# Reshaping a minibinder for NusB

The target, transcription antitermination protein NusB from Nitrosococcus oceani: MSNRRSKARTAALQGLYQWQLMGQDVDKIDIEFIVQDIRGIDHAYFQELLRGVPQRQGELDECLGPFLDRPINEVDPVECAILRIGAFELLCRPEIPYRVVLNEAIELAKRFGAEHGHRYVNGILDKVAQKVRATEFRSRALRRRLQT

The starting minibinder, 73 residues long: SRIRELARRAAALNKEAEIFYYLVSKNPRLTPSERKLIANQVQQFLERYARQPGPRPEVIELARQLRDALLAQ

The predicted pose of the binder on its target:
Amino acid sequence: MSNRRSKARTAALQGLYQWQLMGQDVDKIDIEFIVQDIRGIDHAYFQELLRGVPQRQGELDECLGPFLDRPINEVDPVECAILRIGAFELLCRPEIPYRVVLNEAIELAKRFGAEHGHRYVNGILDKVAQKVRATEFRSRALRRRLQT
Amino acid sequence: SRIRELARRAAALNKEAEIFYYLVSKNPRLTPSERKLIANQVQQFLERYARQPGPRPEVIELARQLRDALLAQ
């Protein structure tokens, strides 16, 4: 199950990179080329990410913006796409625990990002999670502190 | 550049390879991350045609050279 979604996130990263490069025109993404040889992919989740991120771009970029150290158009394009996937999952998929969202984004950044890019991605998405998952984040932190 | 020329030659011989030329031509300076992500797509193309009939051997060789050039520093 998780491997199937991890494959979907990797495929979505490739598609969203194309989308960003092509003037943000979703219709120009070569979806069939991206998924043709990916066995065991969660196809529904791939499509959800690939359509959902561009559809909600303004909302996602507003969510990320306060925590960026530079304008979003100056962020490395691969890391930008990773951040947008992570923000989408934090905002739109509350059933996915925020730690899973962060871990998956870190793994993408380790594979495809710049040196130390996974630290940058983690730092940004952790701050987003504190804002948009406040109840989940606060309850979890309090329980851990009370148990120590 | 060598990356662009390899992609152009592959695209001239194979319609599916046109995407590689597009990806490497849109930005005159690809970052290391962009090179890794594009090389992953070229590798998927190569793996597909290791398992089934596909493009002429010349296209496969150009794709191998393109992947290697993208991953070189």

The site mixes nonpolar and polar surface. On binder helix 3, Leu37 lies against target Leu13, Gln14, Tyr17 and Phe112, Glu34 hydrogen-bonds to target Tyr17, and Ser33 sits by target Val78 and Gly113. Further along, binder Ile19, Phe20, Gln41 and Phe45 gather around target Phe33, while binder helix 2 reaches target Leu21 and Met22.

Every structure and binding outcome here is a computer prediction, not a measurement. Each candidate mutates the binder that ranks best so far, the incumbent, and is compared with it.

## Lys26→Ile and Ser33→Asp

Q: What follows from Lys26→Ile in helix 2 with Ser33→Asp in helix 3?

A: Predicted binding is greatly reduced. No reliable pose emerges, so we can only reason from the old one, where Lys26 touches target Leu21 and Ser33 hydrogen-bonds to the backbone of target Phe112 and Ala114. Aspartate may be too large there, or repelled by target Asp76.

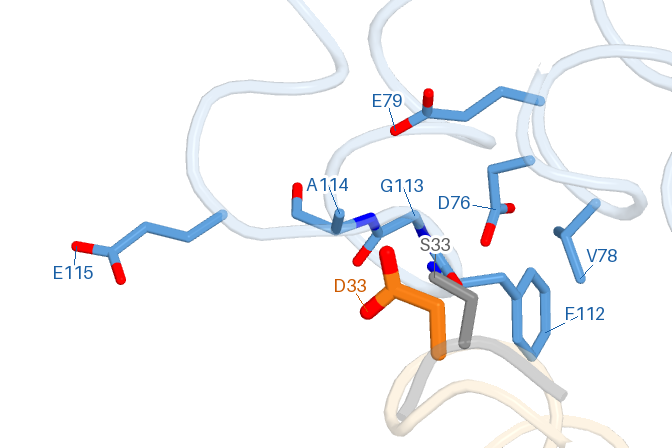
Ser33→Asp laid onto the incumbent's pose near target Asp76, Val78 and Gly113, with the old side chain gray, the new one orange and target residues blue. Throughout, dashed lines are the polar contacts of just the one model drawn; some don't hold up in repeat predictions, and the text doesn't count them.

## Leu30→Asp and Ser33→Tyr

Q: How does Leu30→Asp, in a loop, fare alongside Ser33→Tyr?

A: This candidate ranks far worse, and its placement is uncertain. Leu30 only grazes target Tyr17, whereas Ser33 sits close against the target. Crowding by tyrosine is plausible, though either mutation could contribute.

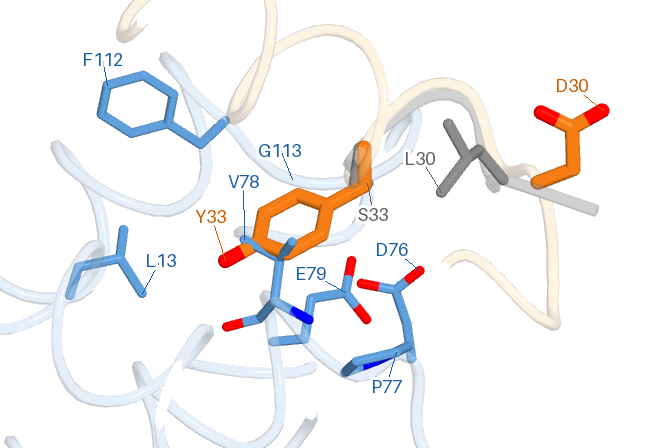
Ser33→Tyr and Leu30→Asp laid onto the incumbent's pose, with target Asp76, Pro77 and Val78.

## Tyr22→Asn and Leu37→Glu

Q: What about Tyr22→Asn in helix 2 and Leu37→Glu in helix 3?

A: The pair is expected to hurt badly, again leaving no dependable pose. Glutamate would put charge among target Leu13, Tyr17 and Phe112, where shedding water is probably costly. Asparagine also removes the ring that rests on target Met22.

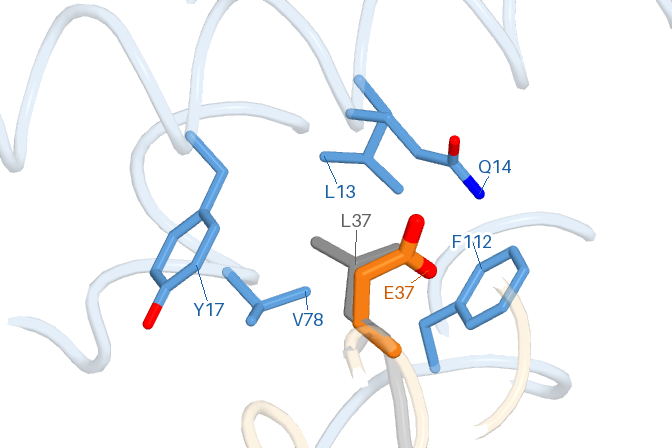
Leu37→Glu laid onto the incumbent's pose, with target Leu13, Tyr17 and Phe112.

## Asn40→Trp

Q: What does Asn40→Trp, in helix 3, do on its own?

A: It is predicted to boost binding greatly, and the candidate becomes the incumbent. Asparagine touches only target Phe112; tryptophan keeps that contact and reaches target Thr10 and Gln14. Its broad ring probably buries surface that the short amide leaves open. Binder Gln41 also gains a hydrogen bond to target Gln18, and binder Arg48 now meets target Phe33.

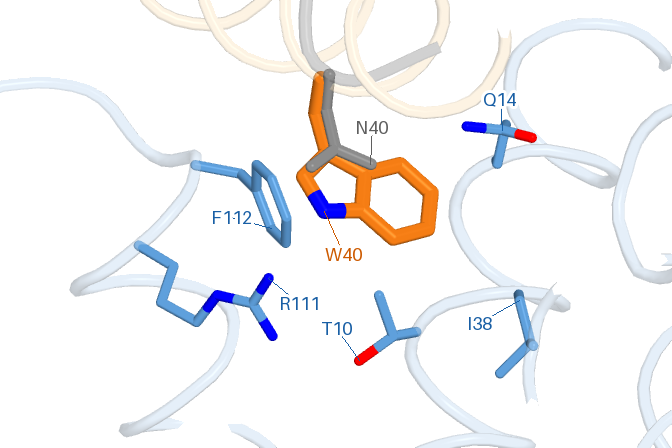
Asn40→Trp with target Thr10, Gln14 and Phe112.

## Glu34→Val and Gln41→Asn

Q: What if helix 3 takes two shorter side chains, through Glu34→Val and Gln41→Asn?

A: Predicted binding is sharply reduced. Valine still touches target Tyr17 but gives up the hydrogen bond and the contact with target Pro77. Asparagine bonds to target Gln14 instead of Gln18 and no longer reaches target Phe33. Binder Thr31 also loses its bond to target Asp76, suggesting a wider disturbance.

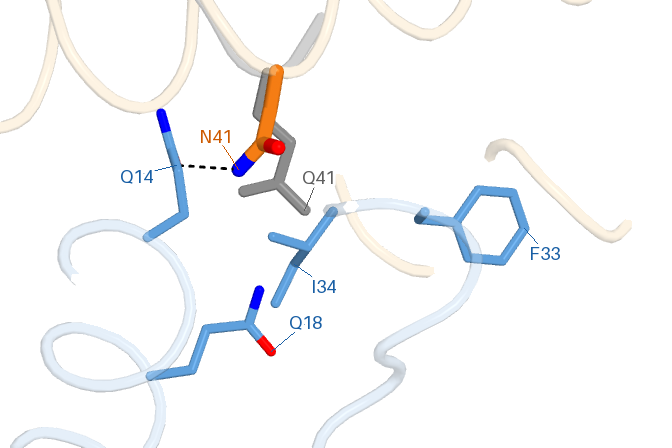
Gln41→Asn with target Gln14, Gln18 and Phe33.

## Tyr22→Arg and Lys26→Ala

Q: Where do Tyr22→Arg and Lys26→Ala, both in helix 2, leave us?

A: The candidate ranks better, and both mutations carry forward. Arginine keeps the contact with target Met22 and hydrogen-bonds to target Gln24, replacing tyrosine's bond to the backbone of target Leu21. Alanine rests on that leucine, which lysine only brushes in the previous incumbent. Binder Leu23 gains target Tyr17 and Met22, so the helix may settle closer, though neither mutation can be credited alone.

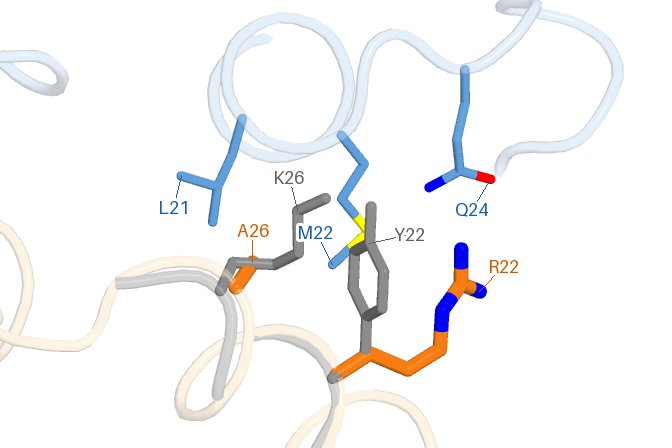
Tyr22→Arg and Lys26→Ala with target Leu21, Met22 and Gln24.

## Asn27→Pro and Lys36→Arg

Q: What would you expect from Asn27→Pro in the loop and Lys36→Arg in helix 3?

A: The pair is predicted to be about neutral, so the incumbent stays. Proline makes fuller contact with target Leu21. Arginine preserves the bond to the backbone of target Gly113 but loses lysine's packing against target Phe112. A small gain and loss may cancel.

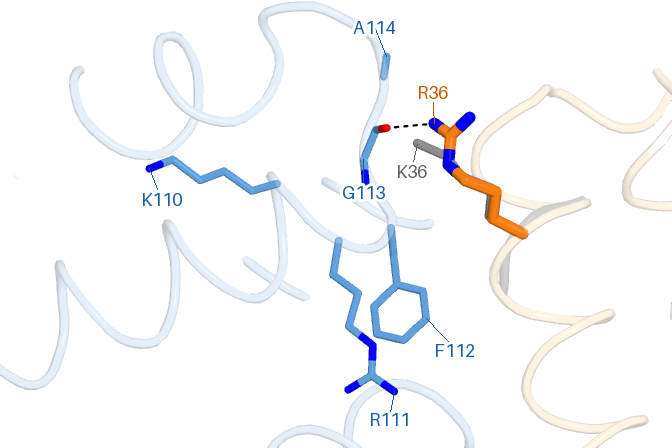
Lys36→Arg with target Phe112 and Gly113.

## Arg22→Tyr and Gln41→Met

Q: What happens when the reversal Arg22→Tyr accompanies Gln41→Met?

A: Predicted binding is essentially unchanged, and neither is kept. Tyrosine holds target Met22 without arginine's bond to target Gln24, while methionine lies against target Gln14 as glutamine does. Binder Leu23 loses target Tyr17 and Met22. The contacts do not show what, if anything, offsets these losses.

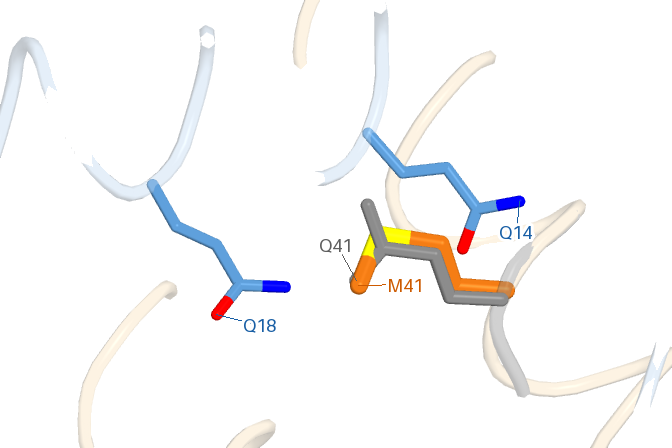
Gln41→Met with target Gln14 and Gln18.

## Asn27→Lys and Gln41→Met

Q: And if Gln41→Met comes with Asn27→Lys?

A: Predicted binding is improved, giving a new incumbent. Lysine leans on target Leu21, which asparagine scarcely reaches, and binder Leu23 joins it. Methionine now spans target Gln14 and Phe33, and its flexible, nonpolar chain should suit an aromatic neighbor. Some contacts lapse, including binder Trp40 with target Gln14, and each mutation's share of the gain is unresolved.

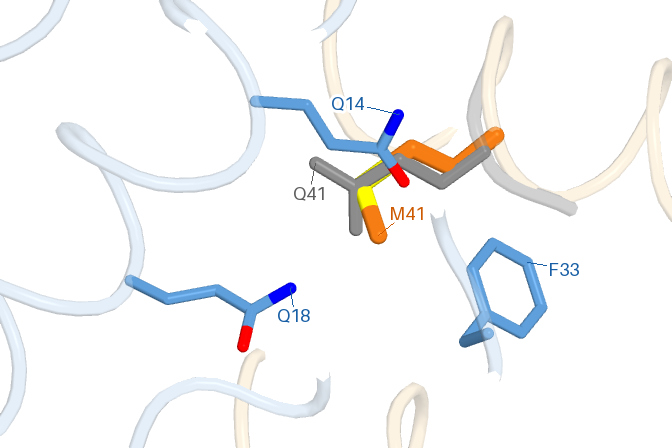
Gln41→Met with target Gln14, Gln18 and Phe33.

## Leu37→Tyr and Phe45→Asn

Q: How do Leu37→Tyr and Phe45→Asn, both in helix 3, compare?

A: They are predicted to be strongly deleterious. Tyrosine keeps leucine's partners and adds a hydrogen bond to the backbone of target Gln14, while asparagine still touches target Phe33. The contacts alone do not explain the result. Tyrosine may fit awkwardly, or asparagine may cover the target's ring less well than phenylalanine.

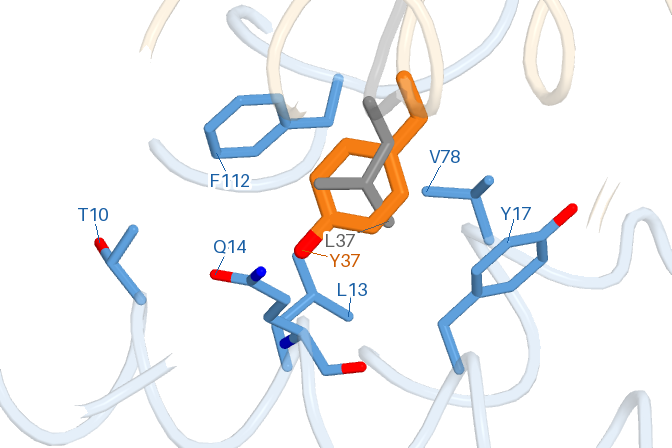
Leu37→Tyr with target Leu13, Gln14, Tyr17 and Phe112.

## Ser33→Phe

Q: What does Ser33→Phe do by itself?

A: It ranks far worse. The ring spreads over target Asp76, Val78, Glu79, Gly113 and Ala114, but sacrifices the hydrogen bond that the incumbent's serine makes to Asp76. Binder Arg22, Leu23 and Met41 lose contacts too, as though bulk here levers other parts of the interface away.

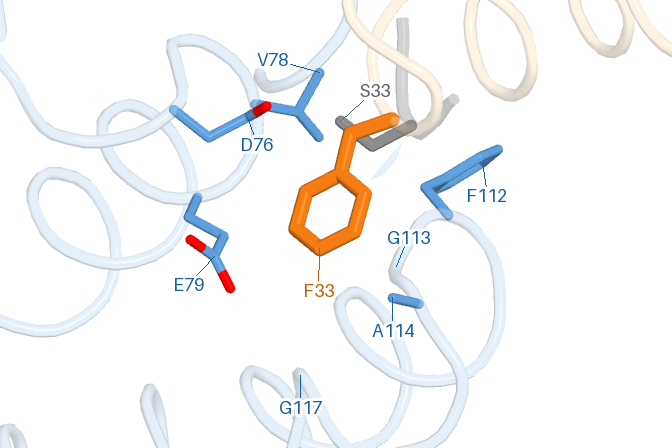
Ser33→Phe with target Asp76, Val78, Glu79 and Gly113.

## Glu34→Tyr and Trp40→Tyr

Q: What comes of two tyrosines, Glu34→Tyr and Trp40→Tyr?

A: They are predicted to diminish binding substantially. Position 34 loses its hydrogen bond to target Tyr17 and trades target Pro77 for Leu21. Position 40 keeps target Phe112 but trades target Thr10 for Gln14. The missing bond, the smaller ring at 40, or both could be responsible.

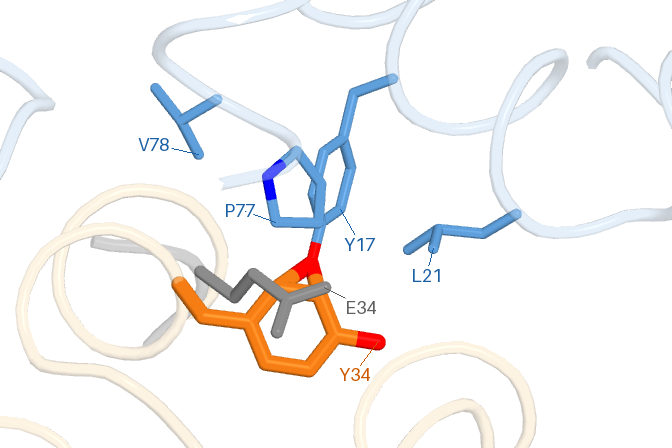
Glu34→Tyr with target Tyr17, Leu21 and Pro77.

## Ala26→Met and Leu37→Trp

Q: What if two nonpolar side chains grow, with Ala26→Met and Leu37→Trp?

A: Predicted binding is much reduced. Methionine adds target Met22 to Leu21, and tryptophan adds target Gln14 to leucine's partners, so lost contacts offer no explanation. One inference is that the hollow around binder position 37 accepts a large ring only with strain.

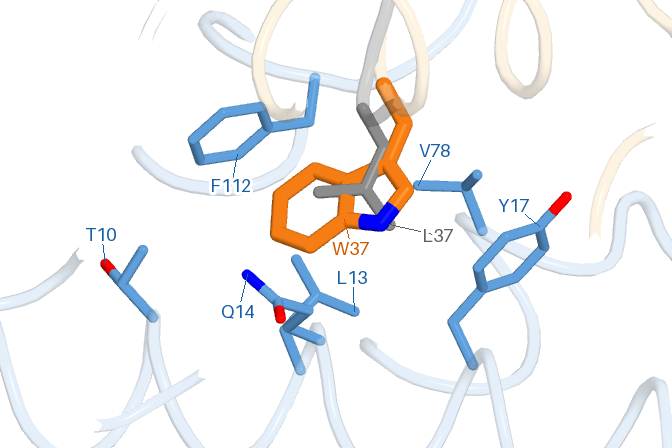
Leu37→Trp with target Leu13, Tyr17, Val78 and Phe112.

## Phe20→Asp and Ser33→Val

Q: How does Phe20→Asp in helix 2 fare with Ser33→Val?

A: Together they are expected to hurt severely. Aspartate finds no lasting partner in place of target Phe33, and binder Ile19 and Met41 lose that ring too. Valine touches target Asp76 but has no hydroxyl to bond with it. Either disruption could account for the drop.

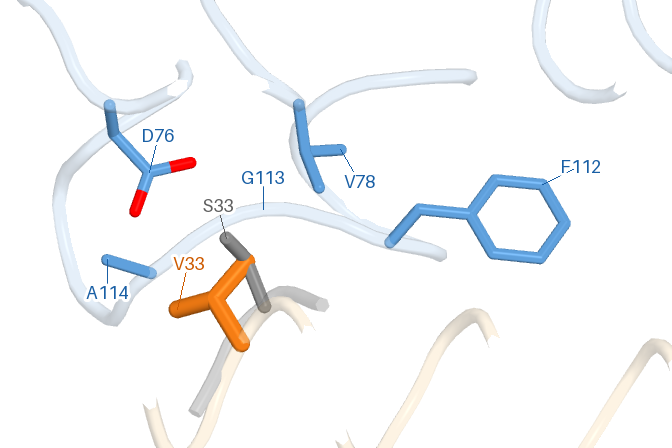
Ser33→Val with target Asp76, Val78 and Gly113.

## Ser33→Tyr

Q: What is the effect of Ser33→Tyr alone?

A: This mutation is predicted to be highly deleterious. Tyrosine touches more of the target and hydrogen-bonds to target Glu79, but serine's bond to target Asp76 is gone. A hydroxyl on a long ring apparently cannot replace one held close to the backbone.

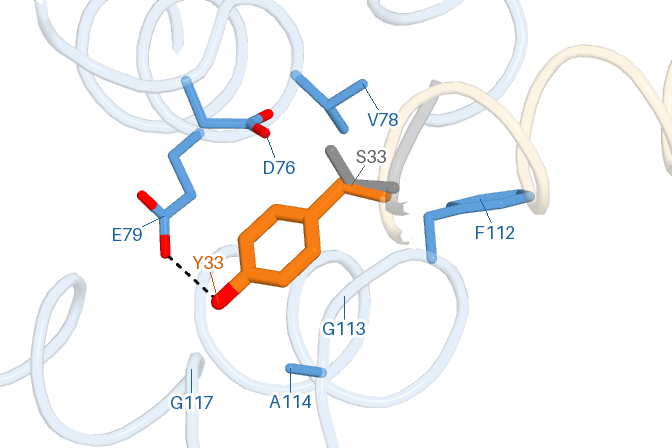
Ser33→Tyr with target Asp76, Val78 and Glu79.

## Glu16→Arg and Phe20→Leu

Q: What do Glu16→Arg and Phe20→Leu do in helix 2?

A: Predicted binding is about unchanged, and the incumbent stands. Where glutamate only skims target Phe33 and Gln36, arginine lies against Phe33 and forms a salt bridge with target Asp30. Leucine also keeps contact with target Phe33. However, binder Arg48 loses its salt bridge to target Asp37, perhaps offsetting the new one.

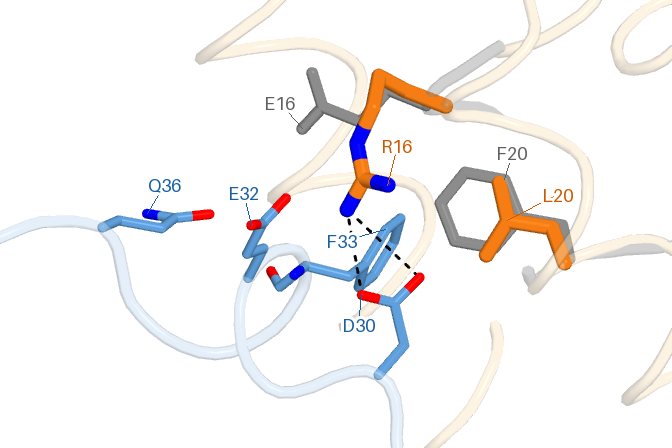
Glu16→Arg and Phe20→Leu with target Asp30, Phe33 and Gln36.

## Glu34→Ile and Leu37→Phe

Q: Where does a candidate with Glu34→Ile and Leu37→Phe land?

A: It ranks far worse. Isoleucine retains contact with target Tyr17 and Pro77 but cannot make glutamate's hydrogen bond. Phenylalanine keeps leucine's partners and adds target Gln14, while binder Ile38 loses target Tyr17. Both the lost bond and aromatic crowding are plausible causes.

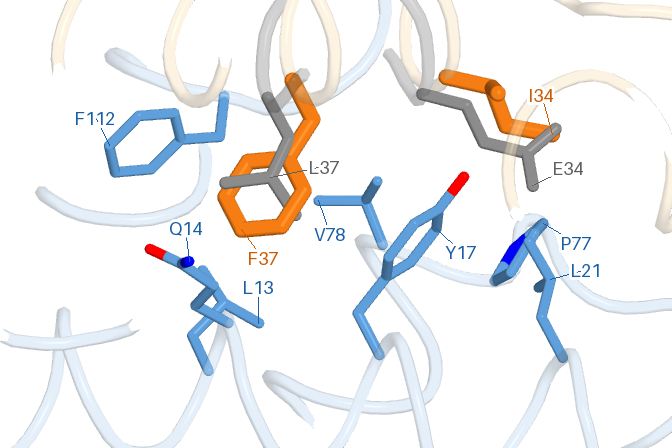
Leu37→Phe and Glu34→Ile with target Leu13, Tyr17, Pro77 and Phe112.

## The resulting design and what NusB wants

The best design overall is the Asn27→Lys and Gln41→Met candidate, which inherits Asn40→Trp, Tyr22→Arg and Lys26→Ala. Its predicted binding is greatly improved over the start, and its interface is modelled with confidence.

Its sequence: SRIRELARRAAALNKEAEIFYRLVSAKPRLTPSERKLIAWMVQQFLERYARQPGPRPEVIELARQLRDALLAQ

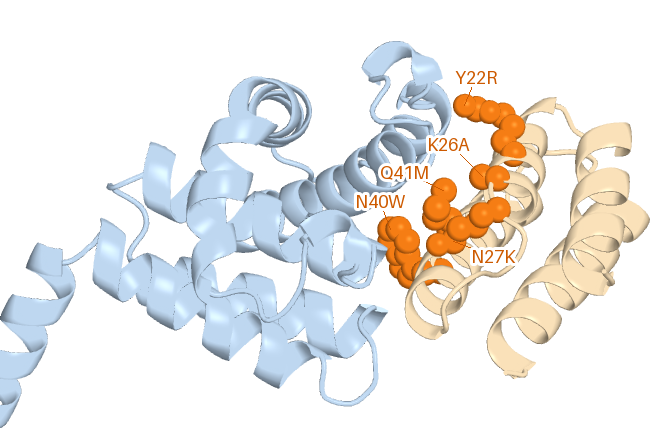
The final complex, with the target pale blue, the binder pale orange and side chains that differ from the start as orange spheres.

The predictions favor an interface carried by binder helix 3. The clearest preferences, each tested alone, are a broad tryptophan at 40, over target Thr10 and Phe112, and a small, hydrogen-bonding serine at 33, beside target Asp76. Paired mutations suggest keeping leucine at 37, among target Leu13, Tyr17, Val78 and Phe112, and glutamate at 34, bonded to target Tyr17.

Around this center, the predictions favor nonpolar cover for target Phe33 from binder Ile19, Phe20, Met41 and Phe45, with leucine apparently tolerated at 20. Binder Arg22, Ala26 and Lys27 suit the edge at target Leu21 and Met22, though none is tested in isolation.

In the binder, the predictions argue against anything larger than serine at 33 and, less certainly, against charge or aromatic rings at 37, losing the hydrogen bond at 34, and short polar residues at 20 or 45. Touching more of NusB is no guarantee of better predicted binding: each side chain has to fit its place.